The starting design was a 64-residue minibinder that laid two helices across a largely loop-built surface of its target, a probable bacterial nicotinate-nucleotide adenylyltransferase.

Target sequence: MRKIGLLGGTFDPVHNGHIEIAYSFINSGFIDELWILLTPFPPHKLGEKHVPYEKRLSMLKAAFSDTDFKILSIEKELPKPSYTYRTIQILKENNPDTFFYFCLGEDSLAQFHTWKHFEEILDEAELLVAKRPQSDHKNVDNEILSKTTFVEHTPIEVSSSAIRDRISEIKFLKSNIPEQVYSIIEKENLYR

Starting design: SREKIREAEILLLLYLEYLADARSYEYMAKTAKDGEDRKDFEKFAKNYRRMAAETLRELIELLQ

Structure prediction before any mutation:
Amino acid sequence: MRKIGLLGGTFDPVHNGHIEIAYSFINSGFIDELWILLTPFPPHKLGEKHVPYEKRLSMLKAAFSDTDFKILSIEKELPKPSYTYRTIQILKENNPDTFFYFCLGEDSLAQFHTWKHFEEILDEAELLVAKRPQSDHKNVDNEILSKTTFVEHTPIEVSSSAIRDRISEIKFLKSNIPEQVYSIIEKENLYR
Amino acid sequence: SREKIREAEILLLLYLEYLADARSYEYMAKTAKDGEDRKDFEKFAKNYRRMAAETLRELIELLQ
Repeated sequence: MRKIGLLGGTFDPVHNGHIEIAYSFINSGFIDELWILLTPFPPHKLGEKHVPYEKRLSMLKAAFSDTDFKILSIEKELPKPSYTYRTIQILKENNPDTFFYFCLGEDSLAQFHTWKHFEEILDEAELLVAKRPQSDHKNVDNEILSKTTFVEHTPIEVSSSAIRDRISEIKFLKSNIPEQVYSIIEKENLYR
Repeated sequence: SREKIREAEILLLLYLEYLADARSYEYMAKTAKDGEDRKDFEKFAKNYRRMAAETLRELIELLQ
């Protein structure tokens, strides 16, 4: 049975933190392949400086161009709303004999119980969670923890929102995003 | 200018994306079986409609 990690996000933009966590998952030994799932923009984040899905996809492809990671844009083609558990169901239907891990960071695990349909996600996949060496997960329900496998990870302290907020700081951008992504942002004047 | 054309493309793509999402959530609200889901979908659709309108206005101003 093939084991596939699904790393989802809006990647607005993709940054070195995303690349680092992706490698922590693929190098963990728990998955055979990592698939990057570009999700539509969530409705609660409207009003921020964002770019169209096609531009985020272009940057994502550029960031991972030297990897074997598969980049999926399937959620753009699916009926709305784009629920994670539905996406996983469809992926399982299209890929028989495949086991899916849904890949999360620690902060997402801490909030996972607030996700709409989180129980349905656990019906379709187990969690693969990147954790810091000193992290404590006492506040996570045992139901969730029983379906969670932890991967050790040293995070890079960067977020997409920090990049968007500091878009004019060239040195900050070049330190925190791949050169190919920086080139796209500059060429197309994104986030300005 | 070339920069103006790129900005217009970005705004057009955003407009179309917001409008498509608004329509999808309007449909989901119409067919929702759970009252709380229906309220959420109606709220989301309204937000996407607002963003689409703001984006279109910005695009029109740019092209003037």

The binder's first helix ran from target Asn189 past Pro52 to Lys80 and Pro81, with binder Ile10, Leu13 and Leu14 gathered around Pro52. The second helix covered target Pro43 and Leu46 and formed salt bridges with Lys116. All structures and outcomes described here were computed, and none was confirmed by experiment. Each mutant was made from, and compared with, the best design so far.

## E9R and L14D

The mutant carrying E9R and L14D was predicted to bind far more weakly than the start. Binder Glu9 had formed a salt bridge with target Lys55, and Leu14 had rested against target Val51 and Pro52. The mutant could not be placed reliably, but like-charge repulsion at position 9 and a carboxylate in a nonpolar contact were both plausible penalties.

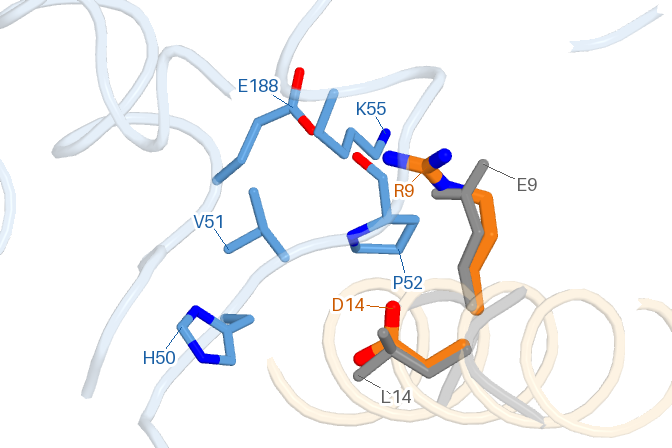
L14D and E9R are laid onto the earlier pose near target Val51, Pro52 and Lys55, with old side chains gray, new ones orange and target residues blue. The close-ups each come from a single predicted structure, whose polar contacts are dashed; the text goes by what most predictions agree on, which may be fewer bonds.

## R6K and F44L

Together, R6K and F44L left predicted binding about the same and were not kept. Lysine preserved the arginine's hydrogen bond to the backbone of target Lys187, while leucine met target Pro43 as phenylalanine had. Each replacement apparently did much the same job as its predecessor.

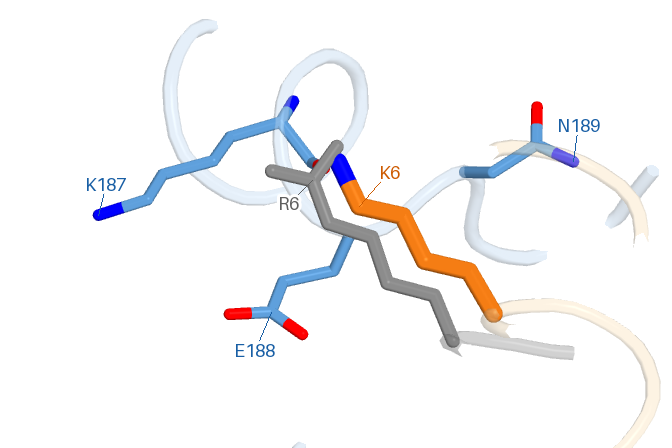
R6K is shown with target Lys187, Glu188 and Asn189.

## L13M and D21Y

With L13M and D21Y, the binder was predicted to bind far more tightly, and it became the best design so far. The flexible Met13 retained target Pro52 and also reached Lys55. Position 21 traded a salt bridge with target Lys80 for contact with Pro40, whose ring suits an aromatic partner. The whole binder shifted, bringing its Asp37 into a hydrogen bond with target Tyr83 and parting its Glu9 from Lys55. Better nonpolar contact may explain the gain, though neither mutation was tested alone.

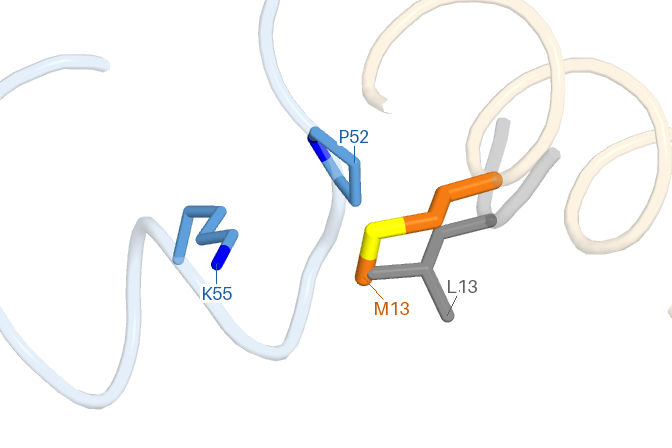
L13M is shown beside target Pro52 and Lys55.

## L14F

The single mutation L14F gave a design predicted to bind far more weakly. Phenylalanine touched the same target residues as leucine, His50, Val51 and Pro52, but contacts elsewhere were lost, including that of binder Ile10 with target Leu190. The larger, rigid ring probably disturbed the seating of the helix, suggesting that hydrophobicity alone was insufficient here.

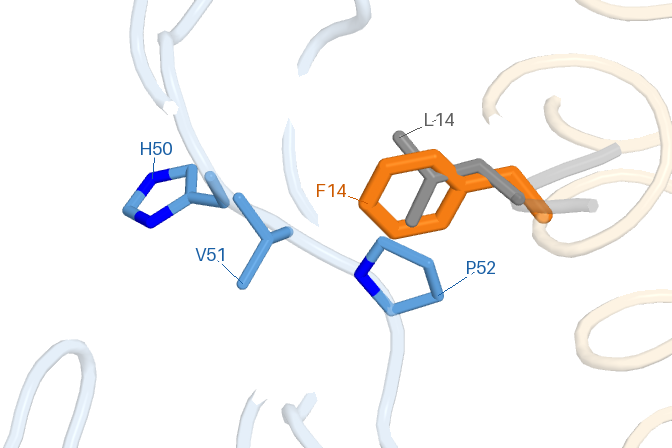
L14F is shown against target His50, Val51 and Pro52.

## E7D and E54D

Shortening two glutamates, through E7D and E54D, made little difference to predicted binding, and neither change was retained. Binder position 7 remained at the fringe, grazing target Asn189 in place of Arg192, and position 54 stayed against target Leu46. Both kept their charge.

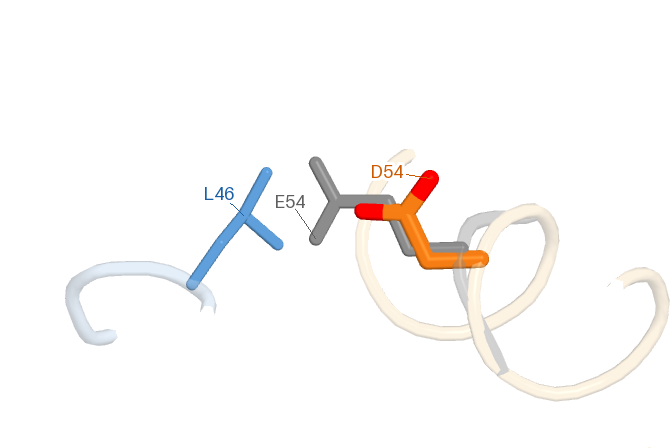
E54D is shown next to target Leu46.

## I10T and M13E

The I10T and M13E mutant was predicted to bind far more weakly. Both new side chains still met target Pro52, but both lost Lys55, and position 10 also lost Leu190. Glu13 formed no salt bridge with that lysine, so the binder appeared to have given up nonpolar contact without a polar return.

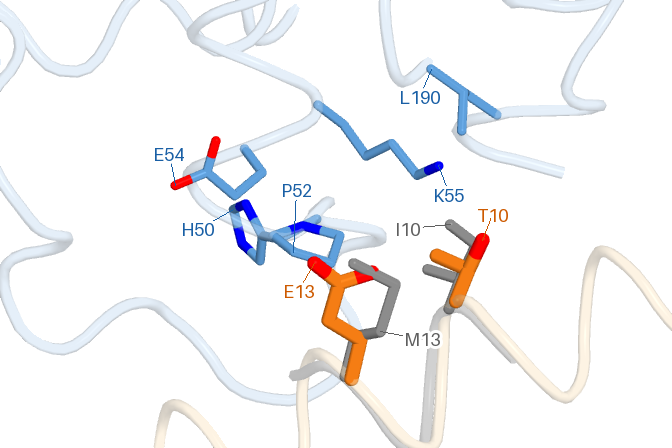
I10T and M13E are shown among target Pro52, Lys55 and Leu190.

## D37Y and N47H

Combining D37Y with N47H led to weaker predicted binding. Binder Asp37 had hydrogen-bonded to target Tyr83 and His117; tyrosine lay against both but bonded to Tyr85 instead. His47 kept the contact with target Pro43, while binder Glu58 lost a salt bridge with target Lys49. The compact carboxylate may have suited its polar partners better, although the two mutations' effects could not be separated.

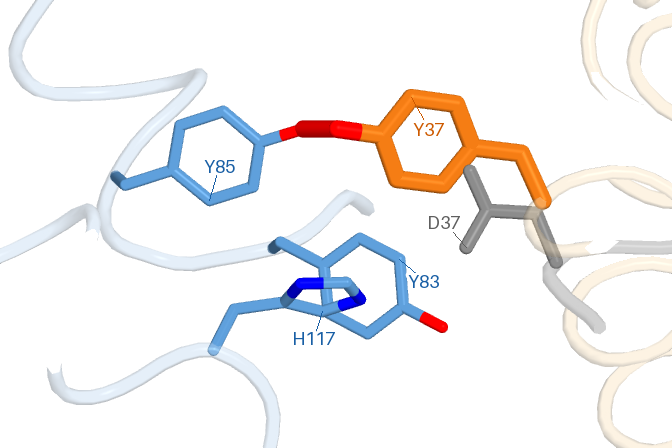
D37Y is shown with target Tyr83, Tyr85 and His117.

## Y27E

On its own, Y27E yielded a mutant predicted to bind more tightly, which became the best design so far. Binder Tyr27 had made no lasting contact, and glutamate only brushed target Lys80. Attraction between opposite charges may have helped, as may a new contact between binder Tyr21 and target Ile74, but the contacts offered no clear explanation.

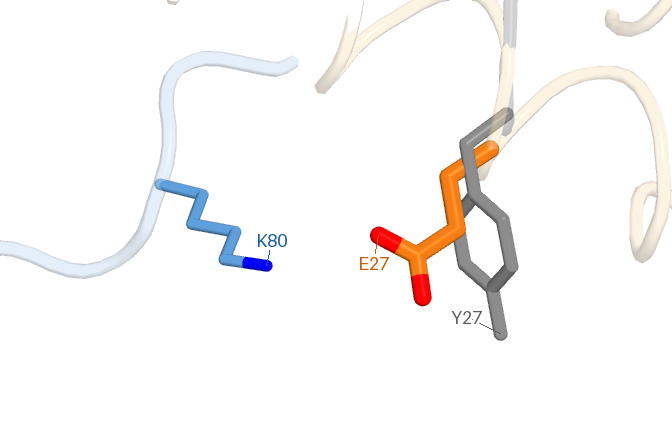
Y27E is shown near target Lys80.

## I10S and D40A

Predicted binding was far weaker after I10S and D40A, and no dependable binding geometry emerged. Binder Ile10 had touched target Pro52, Lys55 and Leu190, while Asp40 had made a hydrogen bond to target Tyr83 and a salt bridge with Lys116. Serine offers little nonpolar surface and alanine no polar group, so both helices may have lost support at once.

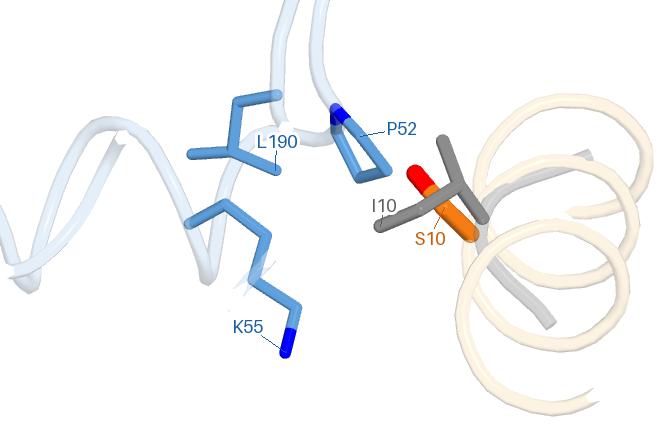
I10S is shown with target Pro52, Lys55 and Leu190.

## L14R and F44N

A mutant bearing L14R and F44N was predicted to bind far more weakly. Arg14 hydrogen-bonded to the backbone of target His50 but gave up leucine's fit against Val51 and Pro52. Since binder Phe44 had no persistent target contact by this stage, position 14 was the likelier cause.

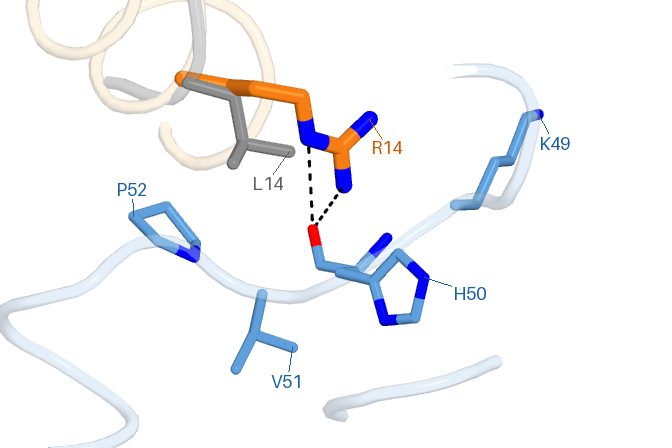
L14R is shown beside target His50, Val51 and Pro52.

## I10E and L14Y

When I10E was paired with L14Y, the binder was predicted to bind far more weakly, and its position became uncertain. The original aliphatic side chains had both lain against target Pro52. A charge at position 10 and a bulky ring at 14 probably matched this surface poorly, the latter in keeping with L14F.

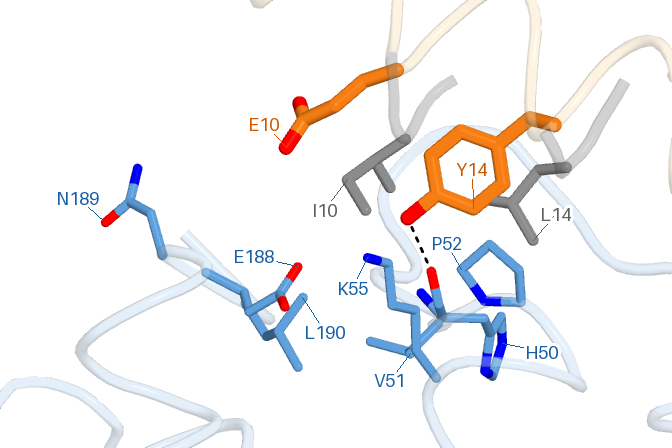
I10E and L14Y are shown around target Val51, Pro52, Lys55 and Leu190.

## E17F and E54L

E17F and E54L together produced far weaker predicted binding, with no trustworthy pose. Binder Glu17 had lain against target Pro52 and Tyr53, hydrogen-bonded to the Tyr53 backbone and formed a salt bridge with Arg56. Phenylalanine could supply neither polar interaction. Binder Glu54 had lacked a regular partner on the target, which pointed toward position 17.

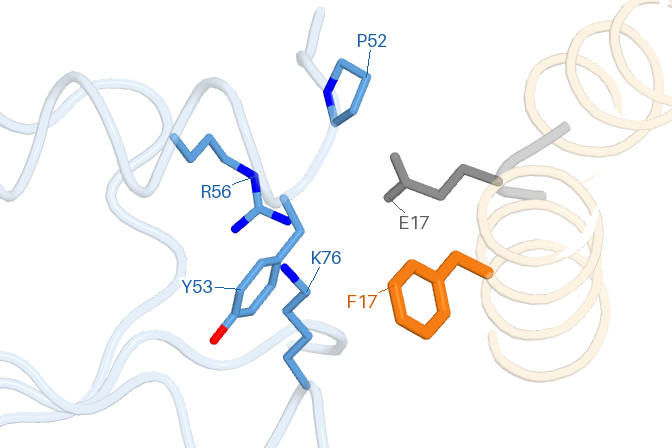
E17F is shown with target Pro52, Tyr53 and Arg56.

## E7R and M28Q

The mutant with E7R and M28Q was predicted to bind more tightly and was carried forward as the best design so far. Binder Met28 had only skimmed target Pro81 and Ser82, whereas glutamine hydrogen-bonded to the Pro81 backbone and to Ser82. Arg7 made just glancing contact with target Lys49, His50 and Arg192. The amide's match to the loop's polar groups was the more visible explanation, but a contribution from arginine could not be excluded.

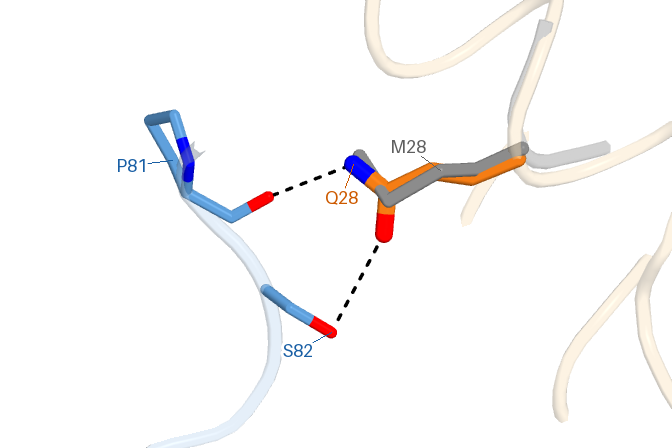
M28Q is shown beside target Pro81 and Ser82.

## Q28I and N47K

After Q28I and N47K, the design was predicted to bind more weakly. Ile28 rested on target Pro81 but could make neither of glutamine's hydrogen bonds, while Lys47 maintained contact with target Pro43. This supported, without isolating, a preference for hydrogen bonding at position 28.

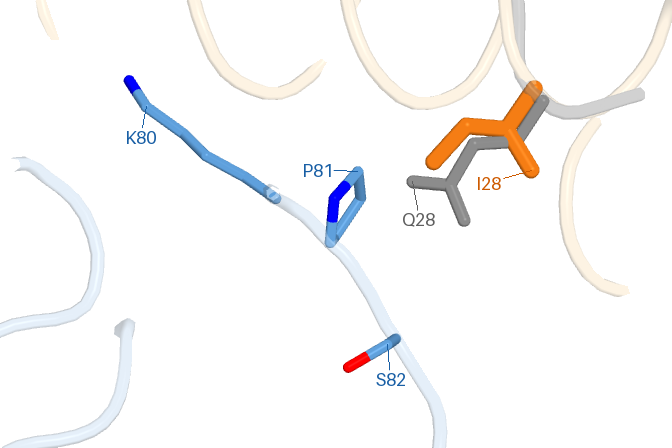
Q28I is shown with target Lys80, Pro81 and Ser82.

## M13E and F41H

Introducing M13E with F41H gave a mutant predicted to bind far more weakly. Binder Met13 had spanned target Pro52, Glu54 and Lys55; glutamate kept only Pro52 and may have been repelled by Glu54. His41 still met target Tyr83, as phenylalanine had. With M13E now common to two large losses, it was the leading suspect.

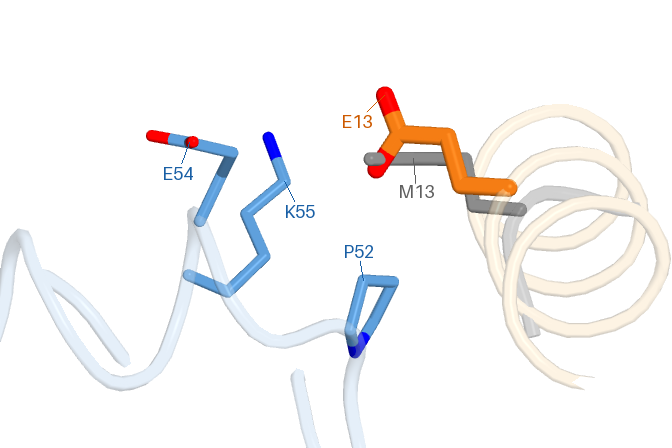
M13E is shown against target Pro52, Glu54 and Lys55.

## E17W and Y25W

The double tryptophan mutant, E17W and Y25W, was predicted to bind far more weakly and had no well-defined placement. As with E17F, the carboxylate that had engaged target Arg56 and the Tyr53 backbone was removed. Added bulk where binder Tyr25 had met target Pro81 may also have contributed.

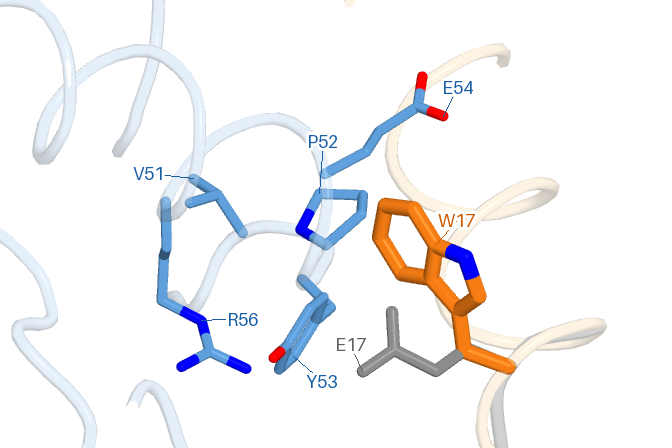
E17W is laid onto the earlier pose near target Pro52, Tyr53 and Arg56.

## R6Y

Predicted binding was essentially unchanged by R6Y, which was not adopted. Contact moved from target Glu188 to neighbouring Asn189, suggesting that this edge of the interface did not depend on a positive charge.

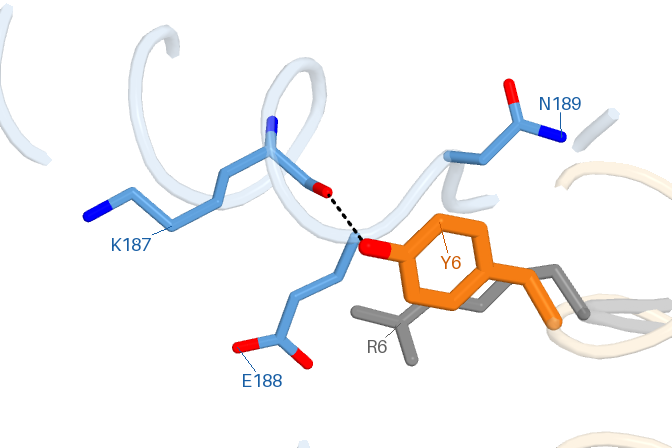
R6Y is shown with target Lys187, Glu188 and Asn189.

## R6Q and I10T

With R6Q and I10T, the mutant was predicted to bind about as tightly as the best design so far, which stayed in place. Gln6 added a hydrogen bond to the backbone of target Lys187, while Thr10 kept target Pro52 and lost Lys55. This tolerance hinted that M13E had driven the earlier loss involving I10T. However, Gln6 might have compensated, and Ile10 had by now lost its contact with target Leu190.

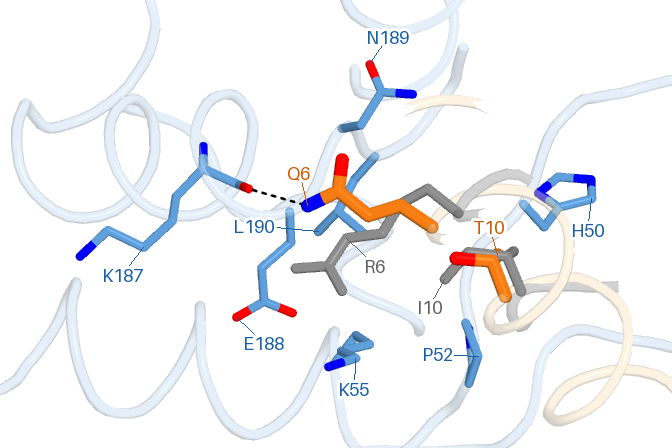
R6Q and I10T are shown with target Pro52, Lys55, Lys187, Glu188 and Asn189.

## What the target favored

The best design overall carried E7R, L13M, D21Y, Y27E and M28Q, and was predicted to bind far more tightly than the start, with a confidently modelled interface.

Final design: SREKIRRAEILLMLYLEYLAYARSYEEQAKTAKDGEDRKDFEKFAKNYRRMAAETLRELIELLQ

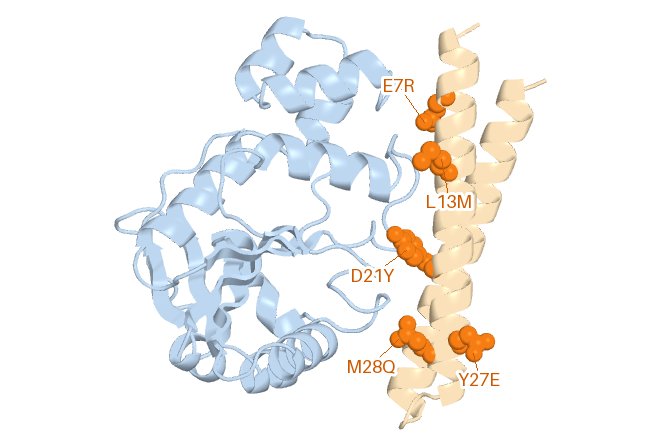
The final complex is shown with the target pale blue, the binder pale orange and side chains that differ from the start as orange spheres.

The predictions favored a nonpolar cluster around target Pro52, made of binder Leu14, Met13 and, less strictly, Ile10. Beside it they favored a carboxylate at binder position 17, facing target Arg56 and the Tyr53 backbone. Farther along, the preferred design set tyrosines 21 and 25 on the surface formed by target Pro40 and Pro81, a glutamate at 27 near Lys80, and a hydrogen-bonding amide at 28. On the second helix, Asp37 and Asp40 served the target's Tyr83, Lys116 and His117, while Tyr48 and Met51, never varied, covered Pro43.

Binder position 6 accepted varied side chains. The predictions disfavored charge or aromatic bulk at 14, glutamate at 13, aromatic rings at 17, serine or glutamate at 10, and loss of the amide or carboxylates at 28, 37 and 40. Of these cautions, only the one against phenylalanine at 14 rested on a single mutation; the rest were inferred from pairs.